Substitutions in a minibinder against a DUF6878 domain-containing protein

The target was a DUF6878 domain-containing protein from Sphingomonadales.

Target sequence: MTDIQAAMVDFAARQAERAAQADTRLQHLKQALIPQLRQAGIDTVEIRFDGYGDSGAIEEIECRDAAGQALACPEMFVAIVPDGDAAAAGEPKQETLNGALESLGYLALERHHPGWEINDGASGALMIDVGTATFMLECSLRYTGYEEHSTEL

Starting binder sequence: MSKERFKEYEEALDEHIELLKKEYPEPETVRKLDEIQRLMKEDPEFNKEMVKLAFDFSQKLLKSMKEPSFDPAEQARKFLNLLLEQLEKYKASQ

In silico complex, binder last:
């Protein structure tokens, strides 16, 4: 293989490895979160995000009980595996429930909509139905269109 | 996070373009690849489109690598043509 051929294959393989790591971490977070959310009496979670320009953030995390009443995110802990660019994973760490939900939001966005926070960006929410253990990422990607006009004076 | 991933794809694409210039050194091809790199720096929307193309191609490349007919030289040529096609589409829209 030539240098470009090897580089393309290696990059694709690294992307597959990062995607597999992200999928594994997503499954771990989902499995760790659902029992704790149920124990807290939480029925739904909405993790709202907005990204534009060169920044983006989780804007709000809203938890509701089965009656639809807003609940403060309880002070509970969830065991998660830390991750970084080096992928030299340490021992599982305890995160607050709110921190774990925030991590879930960023991880899902990184996995499914890379670049969500730059240029026109994106907004939306990750919706959790705790009863069915359903996780739905609702994302609106923005774009810029141009309408061109010419007028002779 | 996602910003960091986008930068990773952007940097990888720039590096791959440098390698494409070495593999396909015809002066016209090199000039077009130079123009792509320049436009990626100057036009954020073009940069976003090129990075998305590189991402989509990488996903398709992964699937192709699992097939017995996989030909990395064919894939390198396809990648070059994809980039040059996008440049031509961009210029036609200006």
């Amino acid at each position: 293989m030539t240098d470009i051929q090897a580089a393309m294959v290696d990059f694709a393989a690294r992307q597959a490895e990062r995607a597999a790591q992200a999928d594994t971490r997503l499954q771990h977070l989902k499995q760790a979160l659902i029992p704790q959310l149920r124990q807290a009496g939480i029925d739904t979670v909405e993790i709202r995000f907005d990204g534009y320009g060169d920044s983006g953030a989780i804007e709000e995390i809203e938890c509701r009980d089965a009656a639809g009443q807003a609940l403060a995110c309880p002070e509970m802990f969830v065991a998660i595996v830390p991750d970084g660019d080096a992928a030299a994973a340490g021992e599982p760490k305890q995160e607050t429930l709110n921190g774990a939900l925030e991590s879930l939001g960023y991880l899902a966005l990184e996995r499914h909509h890379p670049g969500w926070e730059i240029n026109d960006g994106a907004s939306g929410a990750l919706m959790i139905d705790v009863g069915t253990a359903t996780f739905m990422l609702e994302c609106s990607l923005r774009y810029t269109g141009y309408e061109e006009h010419s007028t002779e004076l | 996070m996602s910003k960091e991933r986008f930068k990773e794809y952007e940097e990888a694409l720039d590096e791959h373009i440098e390698l494409l210039k070495k593999e396909y050194p015809e002066p016209e091809t090199v000039r077009k690849l130079d123009e792509i790199q320049r436009l990626m720096k100057e036009d954020p929307e073009f940069n976003k489109e090129m990075v998305k193309l590189a991402f989509d191609f990488s996903q398709k490349l992964l699937k192709s690598m699992k097939e017995p007919s996989f030909d990395p030289a064919e894939q390198a040529r396809k990648f070059l043509n994809l980039l040059l096609e996008q440049l031509e589409k961009y210029k036609a829209s200006q």

All structures and binding outcomes described here were computed predictions, not laboratory measurements.

1. The first candidate carried E45K in helix 3 of the binder, where the glutamate had no stable contact with the target. It ranked higher than the starting sequence and became the working design. The lysine formed a salt bridge with target D120 and both packed against and hydrogen-bonded to target T144. Elsewhere, binder S2 gained hydrogen bonds to target E117 and the G115 backbone, and binder K3 paired with target D54. A positive side chain probably suited this acidic region better than a negative one.

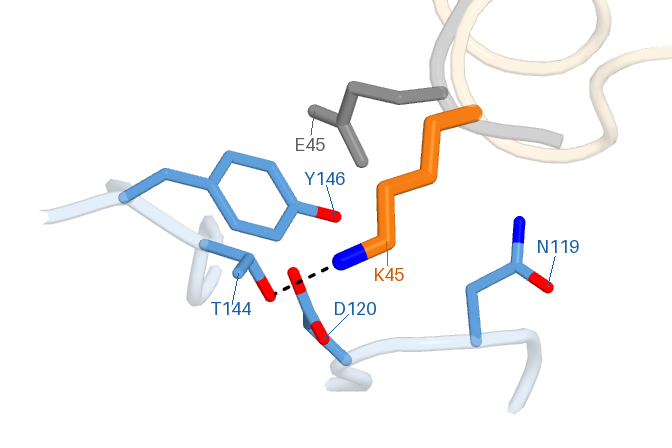
E45K with target N119, D120, T144 and Y146, showing the old side chain in gray, the new one in orange and target residues in blue. In every panel, a dashed line is a polar contact in that particular model; the text follows the consensus of the predictions, so the two can differ.

2. R5N replaced a helix 1 arginine that lay against target E110 and hydrogen-bonded to its backbone, close to the like charge of target R18. Predicted affinity decreased, so R5 stayed. The asparagine hydrogen-bonded to R18 but no longer touched E110, suggesting that reaching E110 was worth more than relieving the repulsion between the arginines.

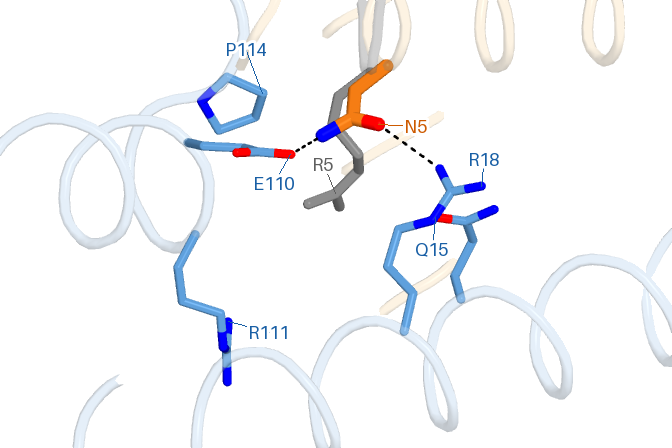
R5N with target Q15, R18, E110, R111 and P114.

3. M1H and F6N were tried together. Binder M1, at the chain's start, touched target E110, while F6 in helix 1 rested on target G115 and I118. The pair scored below the working design and was dropped. Histidine maintained the E110 contact, but asparagine only grazed target E117 and I118, and binder K3 and K48 also lost contacts with I118. Loss of aromatic packing was a plausible cause, although the two effects could not be separated.

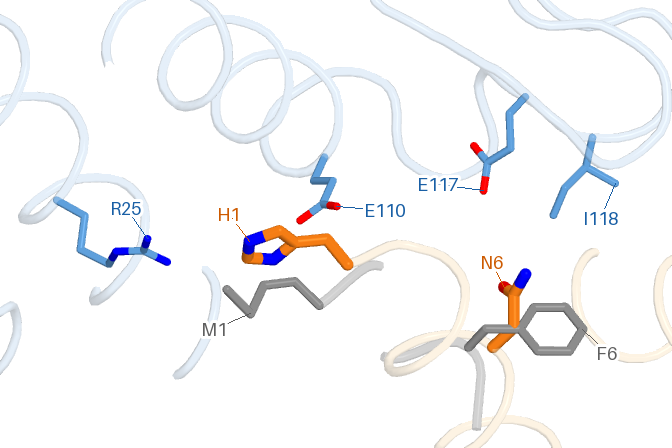
M1H and F6N with target R25, E110, E117 and I118, the old binder superimposed on the new pose.

4. In helix 1, L19Y exchanged a leucine that packed against target D3 and I4 for tyrosine. The candidate ranked far lower and was set aside. It could not be placed reliably on the target, so there were no new contacts to interpret. The ring may have been too large for the space beside the target's N-terminal helix.

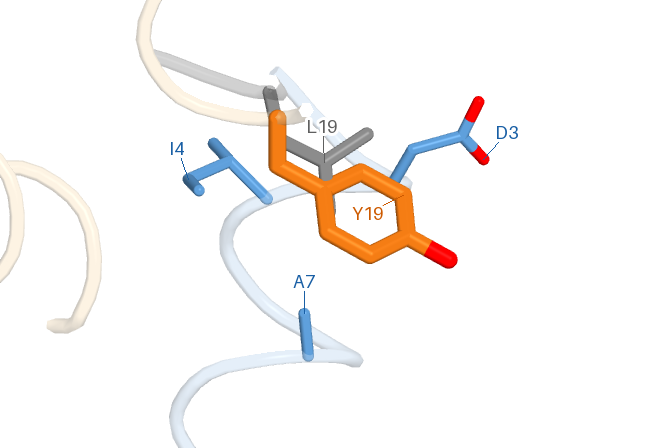
L19Y beside target D3, I4 and A7.

5. F55L altered a helix 3 phenylalanine in contact with target P114. The substitution was predicted to be harmless but offered no advantage, and F55 was retained. Leucine packed against target F11 instead, as did binder S58. One hydrophobic contact apparently made up for another.

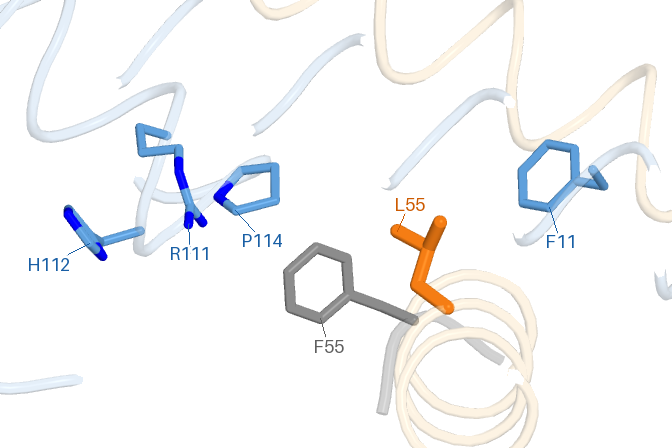
F55L with target F11, R111, H112 and P114.

6. The next candidate combined R5E, at the arginine touching target E110, with F79W, at a helix 4 phenylalanine lying against target M8. Together they were predicted to weaken binding, and neither was kept. The glutamate packed against target R18 without contacting E110, while the tryptophan stayed on M8. Binder S2 lost its hydrogen bonds to target G115 and E117. The charge reversal, the larger ring or both could have been responsible.

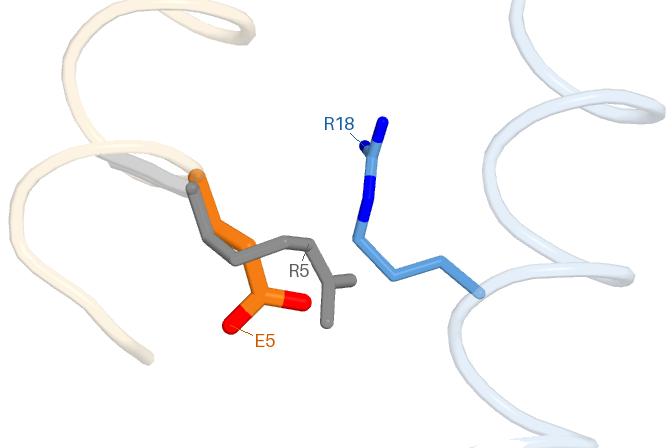
R5E beside target R18, with the old binder overlaid on the new pose.

7. F6S and E8K changed two helix 1 residues: F6 packed against target G115 and I118, and E8 formed a salt bridge with target R18. This candidate ranked lower, leaving the working design unchanged. Neither new side chain held a stable contact with the target. Serine was probably too small to cover the target loop, and lysine had an unsuitable charge for R18, but the cost of each was unresolved.

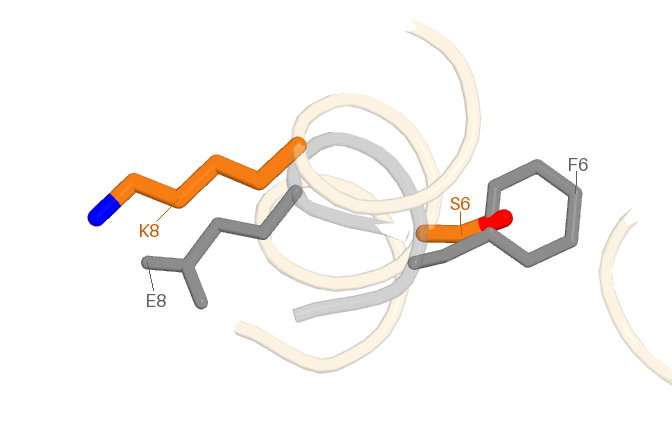
F6S and E8K, with the old binder overlaid on the new pose and no target residue near enough to draw.

8. L61F enlarged a helix 3 leucine that touched target M8 and A12. Predicted affinity was essentially unchanged, and the leucine remained. Phenylalanine preserved both contacts and also reached target V9. The site seemed to have room for a ring, though the added contact brought no evident benefit.

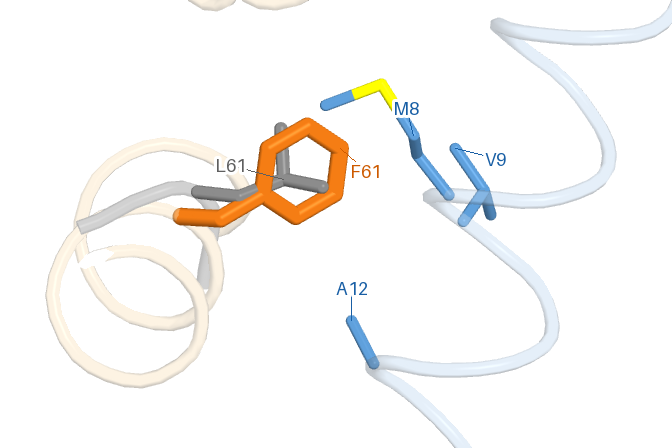
L61F with target M8, V9 and A12.

9. L19F placed phenylalanine where the binder's leucine met target D3 and I4. It scored far below the working design and was rejected. As with tyrosine, the prediction gave no dependable arrangement of the complex. Because phenylalanine lacks the hydroxyl, the bulk or flat shape of the ring was the likelier difficulty in both candidates.

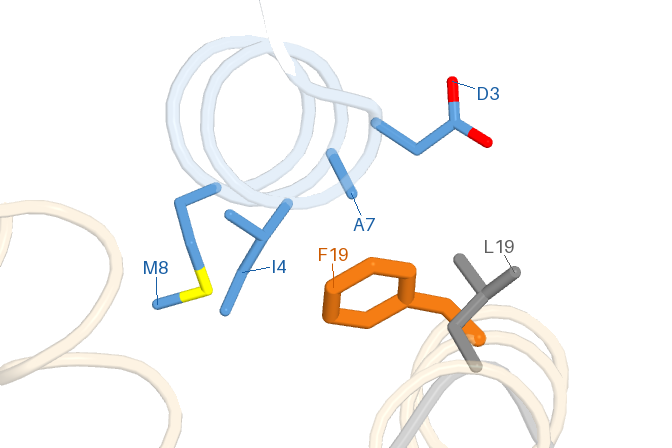
L19F with target D3, I4, A7 and M8.

10. F70L modified the binder loop between helices 3 and 4, where phenylalanine leaned on target V9. The substitution was predicted to be harmful and was not adopted. Leucine made no lasting contact with the target. Hydrophobic character alone appeared insufficient here, perhaps because the ring's length was needed to reach V9 from the loop.

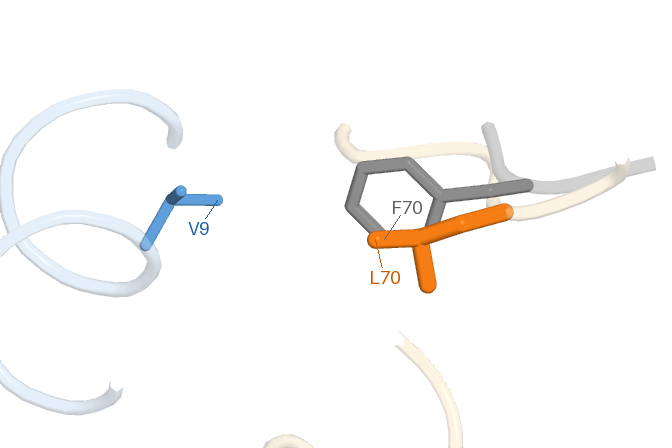
F70L beside target V9.

11. F79Y added a hydroxyl to the helix 4 ring that packed against target M8. Predicted affinity decreased, and the working design kept F79. Tyrosine still touched M8, now joined by binder A76, but binder S2 and K3 lost contacts with target G115, D54 and I118. A polar group may have been unwelcome beside the methionine, although the local contacts did not explain those distant losses.

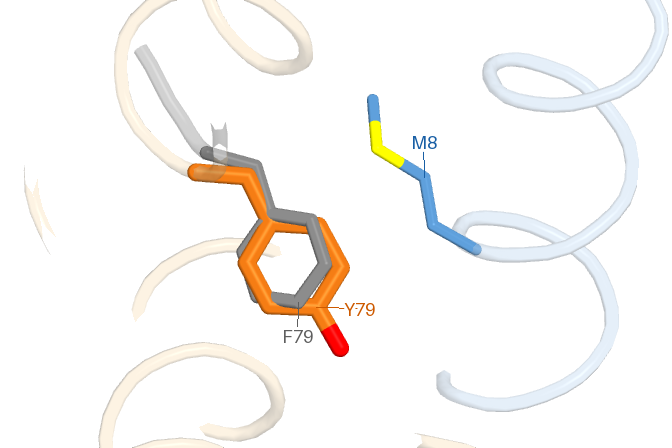
F79Y beside target M8.

12. L19W introduced tryptophan in place of the helix 1 leucine touching target D3 and I4. It was predicted to weaken binding greatly, so L19 stayed. Tryptophan packed against target I4 and A7, and the binder shifted on the target. Binder E15 gained a salt bridge with target R14, while binder K3 lost its own with target D54. All three aromatic replacements thus pointed to a site with little room for a ring.

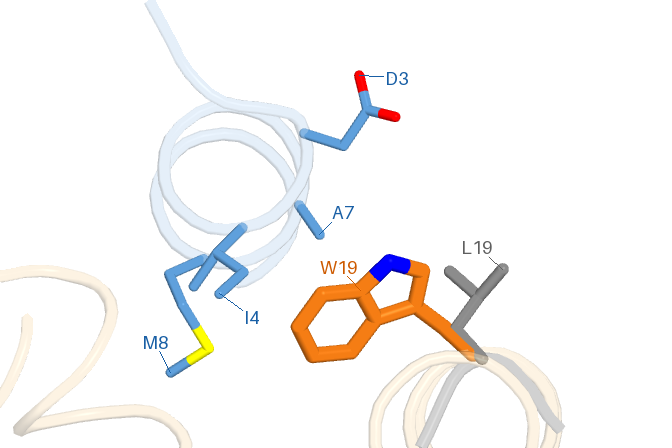
L19W with target D3, I4, A7 and M8, the old binder superimposed on the new pose.

13. K48R exchanged one positive residue for another in helix 3, where lysine hydrogen-bonded to the backbone of target I118. The candidate scored above the working design and replaced it, carrying E45K and K48R forward. Arginine lay against target N119 and hydrogen-bonded to the backbones of target G121 and R142, although the backbone of binder P44 lost its bond to N119. Since the charge was unchanged, the gain probably came from the guanidinium group, which can donate hydrogen bonds in several directions.

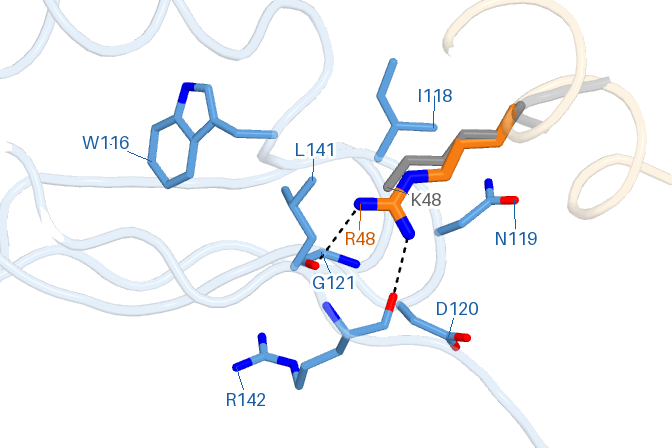
K48R with target W116, I118, N119, D120, G121, L141 and R142.

14. L61F was paired with A76Y. Binder L61 contacted target M8 and A12, while A76 in helix 4 only brushed target I4, Q5 and M8. Predicted affinity decreased sharply, and both were discarded. Phenylalanine again added target V9, and tyrosine packed against I4, Q5 and M8, but binder K45 lost its interactions with target D120 and T144. Because L61F alone had been neutral in the previous working design, suspicion fell on A76Y or the combination. Extra bulk here may have tilted the binder away from its contacts elsewhere.

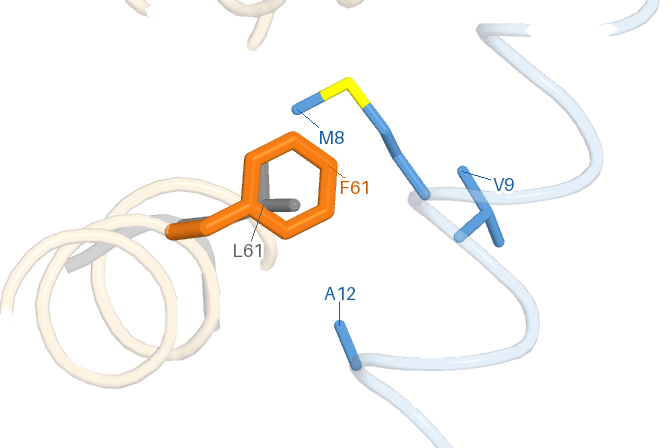
L61F beside target M8, V9 and A12.

15. L62Q and Q75E came together. L62 in helix 3 rested on target A16, and Q75 in helix 4 had only marginal contact with target M8. The pair was predicted to strengthen binding and joined the working design. Binder Q62 packed along target A12, Q15 and A16, whereas E75 remained at the fringe of M8. Binder Y9 gained a hydrogen bond to target Q15, and binder M65 reached target A13. The broader packing around Q62 offered a possible explanation, but neither substitution was tested alone.

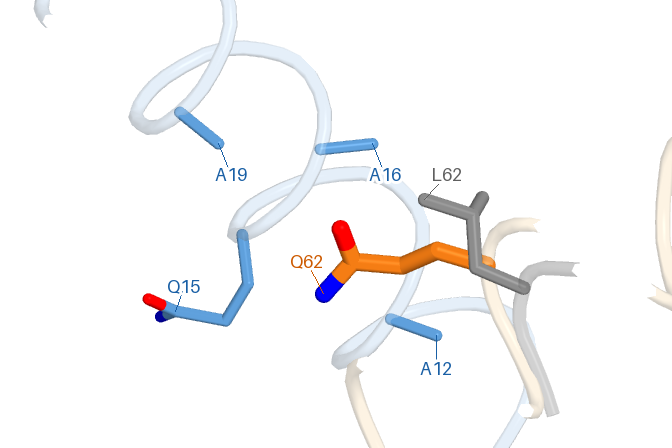
L62Q with target A12, Q15, A16 and A19.

16. R5F replaced the helix 1 arginine, which now packed against target R18 and E110 and formed a salt bridge with the latter. The candidate ranked far lower and was not carried forward. Phenylalanine touched both residues but could not form the salt bridge, and binder R48 lost a hydrogen bond to the backbone of target I118. Filling the space was apparently no substitute for a polar interaction with E110.

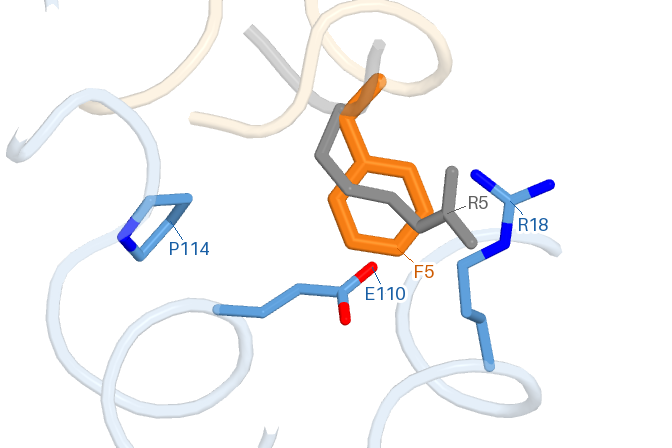
R5F with target R18, E110 and P114.

17. R5E was combined with F6R, changing the arginine paired with target E110 and the phenylalanine covering target P114, G115 and I118. These substitutions were predicted to be very harmful, and neither was retained. Glutamate formed a salt bridge with target R18 but sat near the like charge of E110, while the new arginine scarcely reached I118. Binder S2 and K3 lost hydrogen bonds to target G115, E117 and D54. Repulsion and lost aromatic packing may both have loosened this end of helix 1.

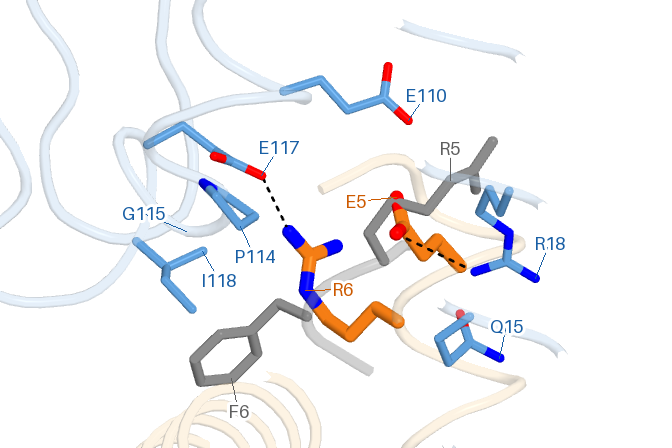
R5E and F6R with target Q15, R18, E110, P114, G115, E117 and I118.

The best design overall was candidate 15, carrying E45K, K48R, L62Q and Q75E. It ranked far higher than the starting sequence, and its interface was predicted with confidence.

Final binder sequence: MSKERFKEYEEALDEHIELLKKEYPEPETVRKLDEIQRLMKEDPKFNREMVKLAFDFSQKLQKSMKEPSFDPAEEARKFLNLLLEQLEKYKASQ

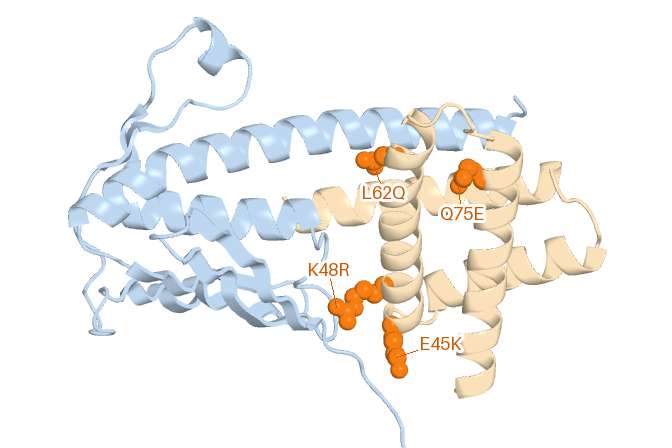
The final complex, with the target in pale blue, the binder in pale orange and side chains that differ from the start as orange spheres.

The predictions favored a binder with closely fitted, largely hydrophobic packing along the target's N-terminal helix. Binder Y9, A12, H16, L19 and L20 covered the stretch bearing target I4, A7 and F11, while binder F57, L61 and F79 gathered around target M8, and binder M65 and F70 met target V9. Among the positions varied, leucine was preferred at 19 and phenylalanine at 70 and 79, whereas 55 and 61 accepted either. Glutamine at 62 and glutamate at 75 were favored as a pair.

Around the target's acidic residues and loops, the predictions favored well-placed positive side chains: lysine at 45 for target D120, arginine at 48 for the backbone of target I118, G121 and R142, and arginine at 5 for target E110. Binder F6 on the target loop and binder E8 opposite target R18 also appeared worth keeping, though they were only changed alongside other residues. The changes to avoid most, by these predictions, were an aromatic ring at 19, removal of the arginine at 5, and added bulk at 61 and 76 together.